# Mutating an antibody Fv against a RelE/StbE toxin

The target is a RelE/StbE family addiction module toxin from Cruoricaptor ignavus.

Target: MAEIEIFWSEIAINQRKDIVKYWNKRNGNSNYSNRLNRLINKKLNTVKLHPKIGTLIENFDARMLHIENFGLVYQLKTNQVRILAFWDQRQDPEKLLEC

Starting Fv, each chain numbered sequentially: VH: QVQLQQSDAELVKPGASVKISCKASGYSLSSHTIHWAKQKPEQGLEWIGYIVSLLDLIKYNEKFKGKATLTADKSSSTAYMQLNSLTSEDSAVYFCKRGTKDHWGQGTTLTVSS VL: DIQMTQSPASLSVSVGETVTITCRASENIKNKLAWYQQKQGKSPQLLVYAASKLADGVPSRFSGSGSGTQYSLKINSLQSEDFGSYYCQHYRITPFTFGGGTRLEIK

The predicted pose of the binder on its target:
């Protein structure tokens, strides 16, 4: 049985890095960012077992999960979960089609 | 004001490929969606698909899967549509369009002639 | 796929008349509907979005209405520059299909 592979887009990697840098600087320590990274990894393990658990973004062929105040946007491919974005949850991906 | 400038008209032979460009000017394309449409005389407009450059996300009308390939170059604010294995049925004017509220590109006429 | 049925296909009218063009969707499109005007040899231009909201710079003689599956574009006191083709398009669920168009001609 093929294992599901997690692939992070360059955009999503940079978004994640920027969020970690922001909170480390703001807090003067890495406590929150370490907890956030653990939560991200836990959610990714859940997605490997239940790939359709994220909320469908109907017109995007993509799904979104919430992790704290952030959205993890991902797309399902054959044997692969592609992380497209990791961003502030207040952003509405469906409105991008209207802009 | 955003303007979408498309590449010039093309005259090509059956079986060839063509790549139509759609360049945004006026400001960055970073958070925008480019839609593509086809218009044949007397057949009206058909939606081909979109590309969301921020998300690197592409959606095709099933009718155009395998015919059209959408790409974008974020650094140049340019979207592209490649059409493959051209036949006379592909002769049309092709438009790009940013989102719902914005202007369309001027159109690119493709003529496939033997 | 959502089918868009637009009527009439063509219409011959005089300046000053009031015109109504309709689009019917095969299922509820939740007001996610745009109207476009296209003059011969030009690209389409947005008139109305969200079924009833006028795009910037569009004269107030244009209005959109409707809900669910029935939508209309109304042109009051038609001007000479209003002749051309008109299209509806839904944007609820891909593919974002267009109506068949309405050719508006001077009588």
């Amino acid at each position: 049985m093929a294992e599901i592979e997690i692939f992070w887009s360059e955009i999503a990697i940079n978004q994640r890095k920027d969020i970690v840098k922001y909170w480390n600087k703001r807090n003067g320590n890495s406590n929150y960012s370490n907890r956030l990274n653990r939560l991200i990894n836990k959610k990714l393990n859940t997605v490997k077992l239940h790939p359709k658990i994220g909320t469908l973004i109907e017109n995007f062929d993509a799904r979104m999960l919430h992790i704290e105040n952030f959205g993890l946007v991902y797309q399902l491919k054959t044997n692969q979960v592609r992380i497209l974005a990791f961003w502030d949850q207040r952003q509405d991906p469906e409105k991008l089609l209207e802009c | 004001q955003v303007q979408l400038q498309q590449s010039d008209a093309e005259l090509v032979k059956p079986g060839a490929s063509v790549k139509i460009s759609c360049k945004a000017s006026g400001y960055s394309l970073s958070s925008h969606t480019i839609h593509w449409a086809k218009q044949k005389p007397e057949q009206g407009l058909e939606w081909i698909g979109y590309i969301v450059s921020l998300l690197d996300l592409i959606k095709y009308n099933e009718k155009f899967k395998g015919k059209a390939t959408l790409t974008a170059d974020k650094s140049s604010s340019t979207a592209y549509m490649q059409l493959n294995s051209l036949t006379s049925e592909d002769s049309a004017v092709y438009f790009c369009k940013r989102g719902t509220k914005d202007h369309w590109g001027q159109g690119t006429t493709l003529t496939v002639s033997s | 796929d959502i089918q868009m049925t637009q009527s009439p296909a063509s219409l011959s009218v005089s300046v000053g008349e009031t015109v109504t063009i309709t689009c019917r969707a095969s299922e509820n499109i939740k007001n996610k509907l745009a109207w476009y005007q296209q003059k011969q040899g030009k690209s389409p231009q947005l008139l109305v979005y969200a079924a009833s909201k006028l795009a910037d710079g569009v004269p107030s003689r244009f209005s959109g209405s409707g809900s669910g599956t029935q939508y209309s574009l109304k042109i009051n006191s038609l001007q000479s520059e209003d002749f051309g083709s008109y299209y509806c398009q839904h944007y609820r669920i891909t593919p974002f299909t267009f109506g068949g168009g309405t050719r508006l001609e001077i009588k």

All structures and outcomes here are computed, not measured.

## Around the target's C-terminus

Round 1 tries light F96W, where phenylalanine rests against target Asn59 and Leu97. In silico, the mutation should lower affinity. The variant cannot be placed reliably, but the larger indole may not fit.

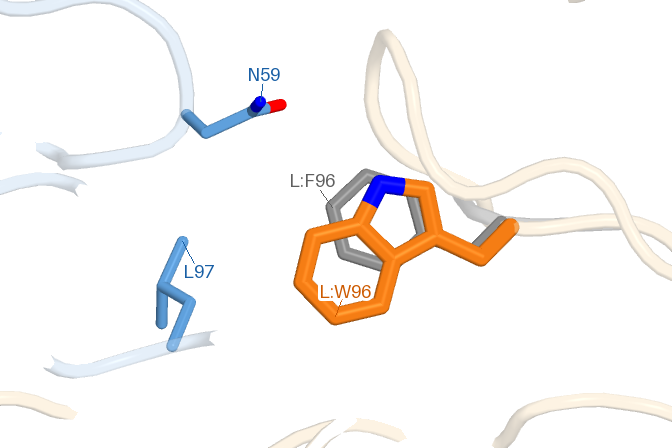
Light F96W near target Asn59 and Leu97, with the old side chain gray, the new one orange and target residues blue. The close-ups each come from a single predicted structure, whose polar contacts are dashed; the text follows the consensus of the predictions, so the two can differ.

Round 2 tries heavy T33E. The threonine hydrogen-bonds to the backbone of target Leu96 and contacts Leu97. In this binder, T33E is predicted to reduce binding. Its contacts are uncertain; burying a charge beside leucines is plausibly costly.

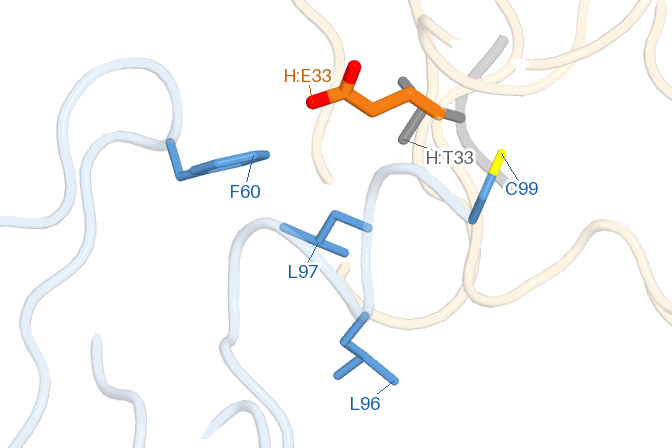
Heavy T33E with target Phe60, Leu96, Leu97 and Cys99.

Round 3 tries heavy G99W, at a glycine sharing a backbone hydrogen bond with target Cys99. When G99W is introduced, the modelled complex is weaker. No dependable pose emerges, and this close backbone approach may leave no room for a ring.

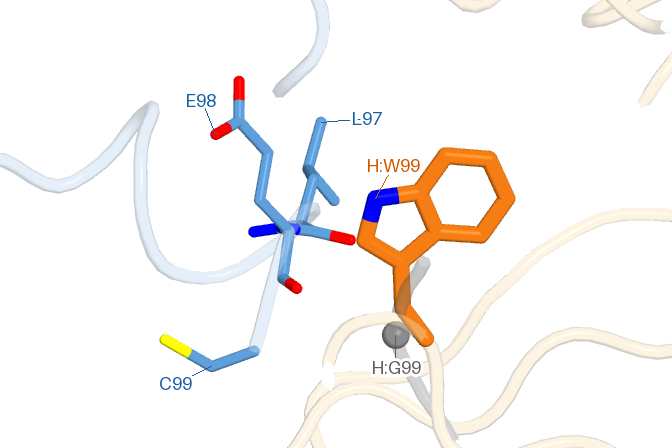
Heavy G99W, overlaid on the parent's pose, with target Leu97, Glu98 and Cys99.

Round 4 combines heavy H32Y/T33F/S53W/L54F. Heavy His32 and Ser53 graze target Cys99 and Ile11 respectively, Thr33 holds target Leu96 and Leu97, and Leu54 meets target Trp87. With these mutations, the binder likely ranks below the parent in predicted binding. Its placement is unclear, and no single aromatic can be blamed.

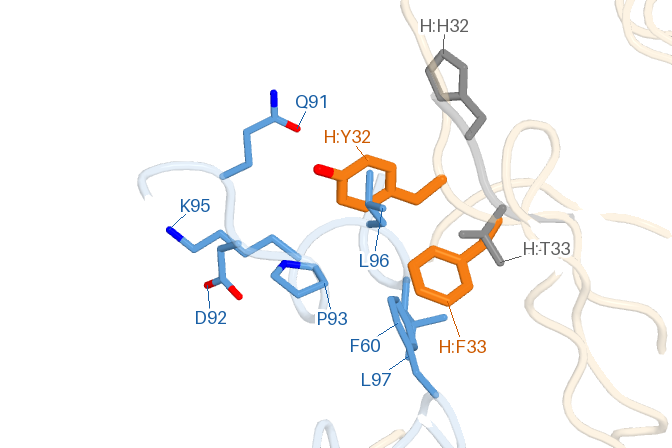
Heavy H32Y/T33F on the parent's pose, near target Phe60, Asp92, Leu96 and Leu97.

Round 5 tries heavy T100V. The threonine lies against target Glu98, and their backbones hydrogen-bond. The variant's predicted engagement with the target likely fades. Valine has nearly the same shape, and without a trustworthy pose the contacts do not explain the loss.

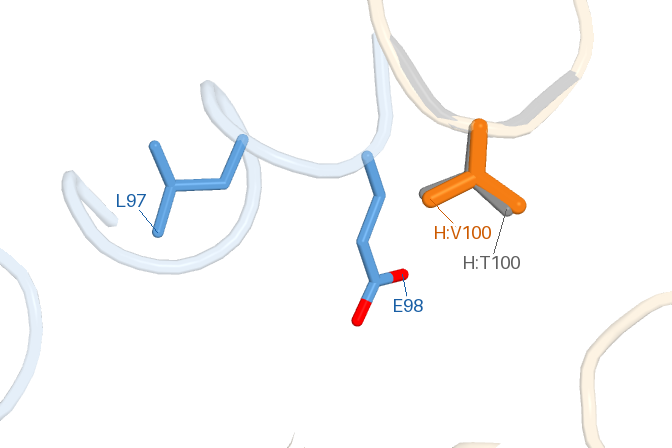
Heavy T100V on the parent's pose, beside target Leu97 and Glu98.

## The light-chain loops and their heavy-chain partners

Round 6 combines heavy L54Y/G99F with light T94Q/F96T. The heavy residues contact target Trp87 and Cys99 respectively; both light residues meet target Asn59, and Phe96 also reaches target Leu97. In silico, the set should lower affinity. The new contacts are unresolved, though a ring at heavy position 99 is suspect after round 3.

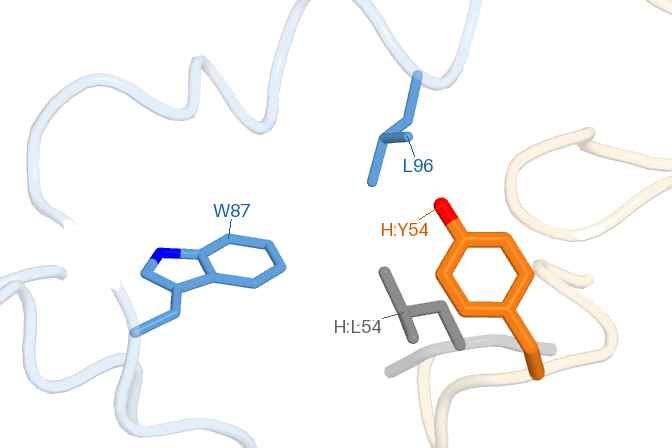
Heavy L54Y on the parent's pose, with target Trp87 and Leu96.

Round 7 tries light I93N, where isoleucine only brushes target Glu58 and Asn59. In this binder, I93N is expected to reduce binding. The pose is uncertain, and such faint original contacts offer no explanation.

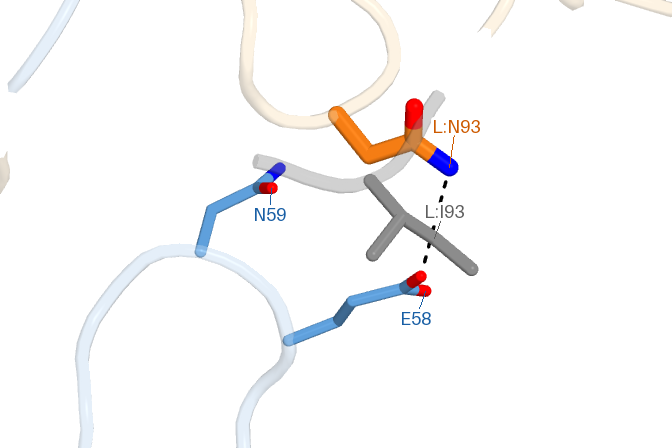
Light I93N beside target Glu58 and Asn59.

Round 8 combines heavy T100I with light Y91K/F96S. Heavy Thr100 and light Tyr91 touch target Glu98, while light Phe96 covers target Asn59 and Leu97. When these are introduced, the computed complex is weaker. No reliable geometry results; losing the aromatic surfaces may contribute.

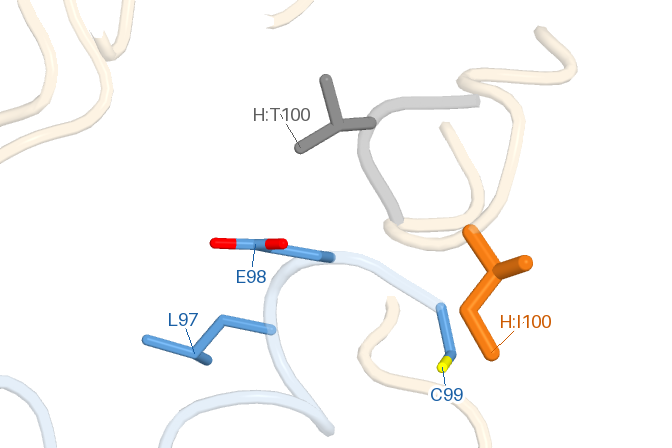
Heavy T100I on the parent's pose, with target Leu97, Glu98 and Cys99.

Round 9 combines heavy L29F/V52F/D56G with light K32Y. Heavy Leu29 and Asp56 make no steady contact, Val52 skims target Phe60, Leu96 and Leu97, and light Lys32 forms a salt bridge with target Glu98. With these mutations, the binder likely ranks far above the parent in predicted binding, and it becomes the new parent.

Heavy Phe52 now presses on target Phe60, Leu96 and Cys99, Gly56 grazes target Ile11, and Phe29 still has no steady partner. Light Tyr32 trades the salt bridge for contact with target Leu97. Elsewhere, heavy Thr33 leaves target Leu96 and Leu97 for Phe60, heavy Tyr50 loses target Leu97, heavy Leu55 gains target Val73, and light Lys30 pairs with target Glu58. Better filling of a hydrophobic patch is a plausible reason, although no mutation is isolated.

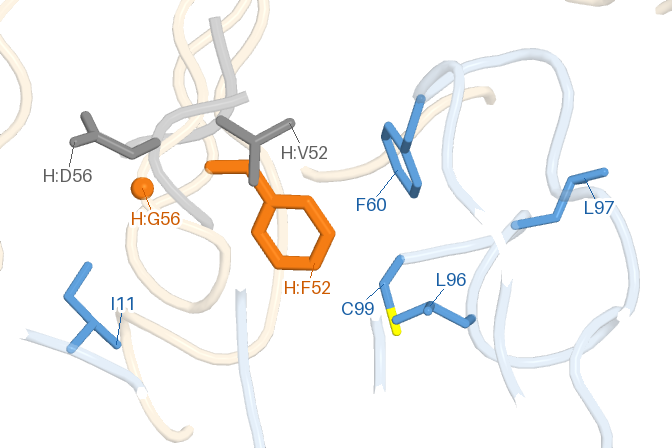
Heavy V52F/D56G with target Ile11, Phe60, Leu96, Leu97 and Cys99.

## CDR-H1 and CDR-H3

Round 10 tries heavy S31L/T33S/T100L. In the parent, Ser31 brushes target Cys99, Thr33 contacts target Phe60 and hydrogen-bonds to Cys99, and Thr100 bonds to the backbone of target Leu97. The variant's predicted engagement likely intensifies greatly, and all three mutations carry forward.

Heavy Leu31 reaches target Gln91, Asp92 and Pro93, Ser33 keeps target Phe60, and Leu100 settles against target Asn59, Phe60 and Cys99. Light Lys30 adds packing with target Glu58, and the light Tyr91 backbone bonds to target Asn59. Heavy Phe52 and Lys101 lose target Cys99 and Glu98 respectively. Broader nonpolar packing may outweigh the lost hydrogen bonds, but the credit belongs to the set.

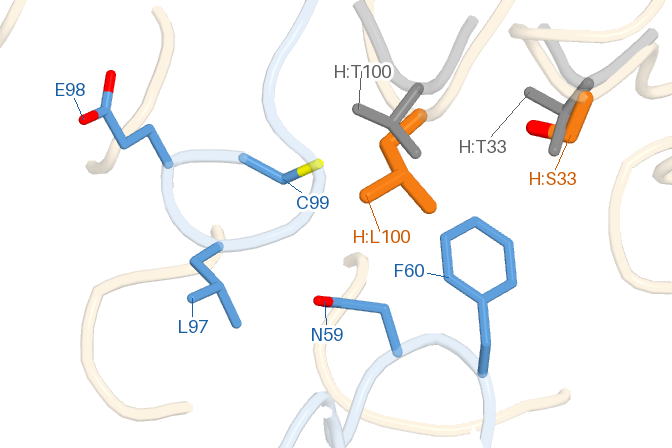
Heavy T100L/T33S with target Asn59, Phe60, Leu97, Glu98 and Cys99.

Round 11 tries heavy H32A, where histidine leans on target Glu94. In silico, H32A should raise affinity, and it joins the parent. The alanine contacts target Leu96, and heavy Arg98 gains a salt bridge with target Glu94. Removing the ring probably gives the arginine access while leaving a methyl group for the leucine.

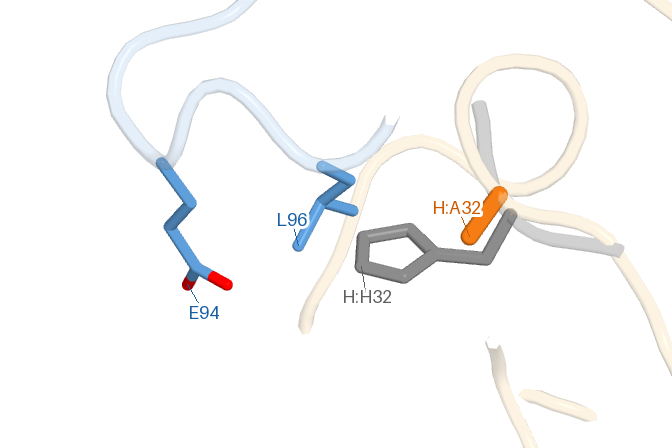
Heavy H32A with target Glu94 and Leu96.

## CDR-H2 and the surrounding loops

Round 12 tries heavy A32M/Y50F/L54M/L57H. Ala32 touches target Leu96, Tyr50 target Phe60, Leu54 target Ala85 and Trp87, and Leu57 target Leu84. In this binder, the set is predicted to reduce binding sharply. The variant has no dependable placement; reshaping several hydrophobic contacts together may spoil their fit.

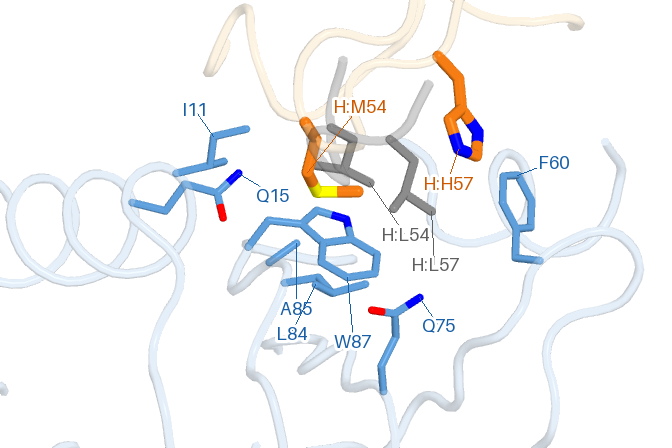
Heavy L54M/L57H near target Phe60, Leu84, Ala85 and Trp87.

Round 13 tries heavy L31K/L54V/L55F. Leu31 contacts target Asp92, Leu54 target Ala85 and Trp87, and Leu55 target Phe60, Val73 and Leu84. When these are introduced, the modelled complex is much weaker.

Heavy Lys31 lies on target Leu96, and Val54 only skims target Ile11, Gln15, Leu84 and Ala85. Heavy Phe55 spreads over target Val73, Leu84, Ala85, Trp87 and Leu97 but leaves Phe60. Heavy Ala32 loses target Leu96, and the heavy Arg98 salt bridge disappears. The loops seem to shift at a cost that the new ring's contacts do not repay.

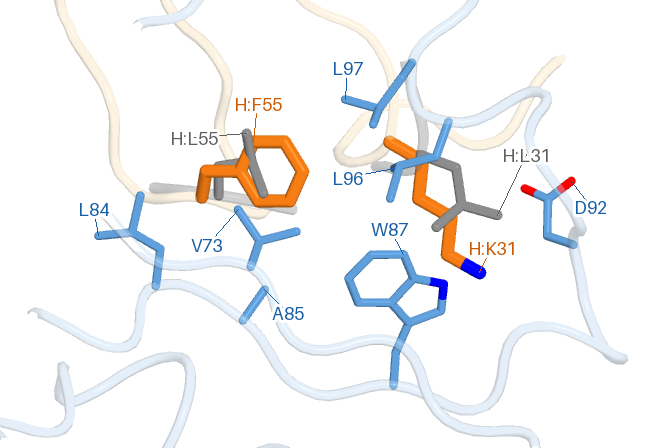
Heavy L55F/L31K with target Val73, Leu84, Trp87, Asp92 and Leu96.

Round 14 combines heavy S33T/R98Y with light Y32F/F96Y. Heavy Ser33 touches target Phe60, heavy Arg98 pairs with target Glu94, light Tyr32 grazes target Glu58 and Asn59, and light Phe96 rests on that asparagine. With these mutations, the binder likely ranks far below the parent in predicted binding. The geometry is unresolved, but tyrosine cannot keep the salt bridge, which may account for some of the loss.

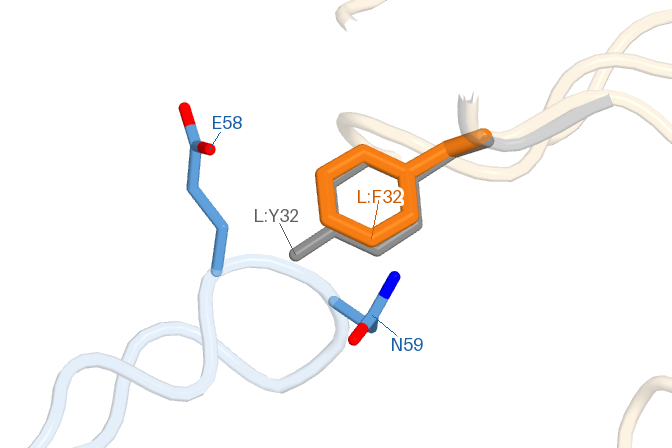
Light Y32F on the parent's pose, beside target Glu58 and Asn59.

Round 15 tries heavy L54K, at the leucine on target Ala85 and Trp87. The variant's predicted engagement likely fades. Lysine keeps both contacts and its backbone bonds to target Gln15, but heavy Leu55 loses target Phe60. A charge on this nonpolar patch may displace the loop.

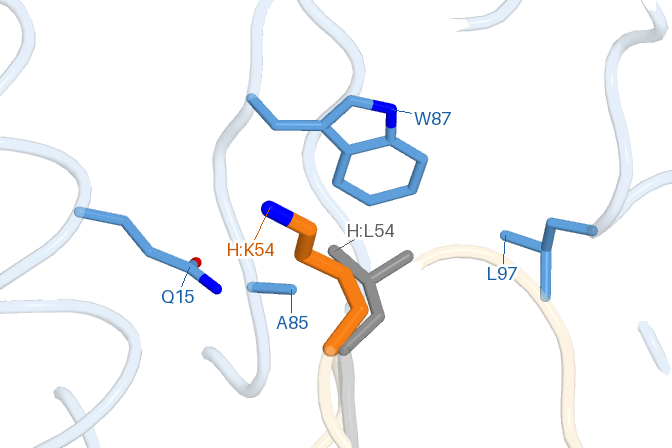
Heavy L54K with target Gln15, Ala85, Trp87 and Leu97.

Round 16 tries heavy A32S, at the alanine against target Leu96. In silico, A32S should lower affinity. Serine finds no steady partner, and heavy Phe52 moves from target Leu97 to Leu96. The hydroxyl probably suits this nonpolar spot poorly.

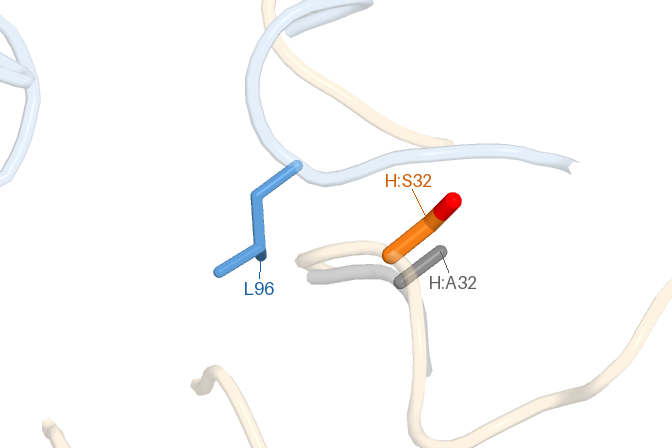
Heavy A32S beside target Leu96.

## The whole interface

The best design comes from round 11 and carries heavy L29F/S31L/H32A/T33S/V52F/D56G/T100L with light K32Y. It is predicted to bind far better than the starting Fv, with a confidently modelled interface.

Best design: VH: QVQLQQSDAELVKPGASVKISCKASGYSFSLASIHWAKQKPEQGLEWIGYIFSLLGLIKYNEKFKGKATLTADKSSSTAYMQLNSLTSEDSAVYFCKRGLKDHWGQGTTLTVSS VL: DIQMTQSPASLSVSVGETVTITCRASENIKNYLAWYQQKQGKSPQLLVYAASKLADGVPSRFSGSGSGTQYSLKINSLQSEDFGSYYCQHYRITPFTFGGGTRLEIK

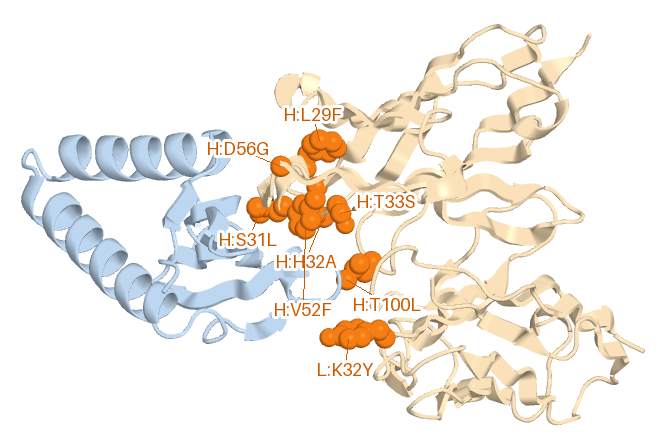
The whole complex, with the target pale blue, the binder pale orange and side chains changed from the start as orange spheres.

The predictions favor a largely hydrophobic cover over target Phe60, made of heavy Tyr50, Phe52, Leu55 and Leu100 with the small Ser33. Leucines at heavy 54, 55 and 57 extend it across target Val73, Leu84, Ala85 and Trp87, and heavy Leu31 meets target Asp92. Heavy position 32 does best small and nonpolar, against target Leu96. Basic residues suit the acidic sites: heavy Arg98 for target Glu94, and light Lys30 and Arg92 for target Glu58. Target Asn59 takes hydrogen bonds from the light-chain backbone at 91 and 92, and packing from light Phe96.

Single mutations argue against lysine at heavy 54 and serine or histidine at heavy 32. In the starting Fv, they also disfavor glutamate at heavy 33, valine at heavy 100, asparagine at light 93, and tryptophan at heavy 99 or light 96. The other preferences rest on grouped mutations or modelled contacts and are less certain.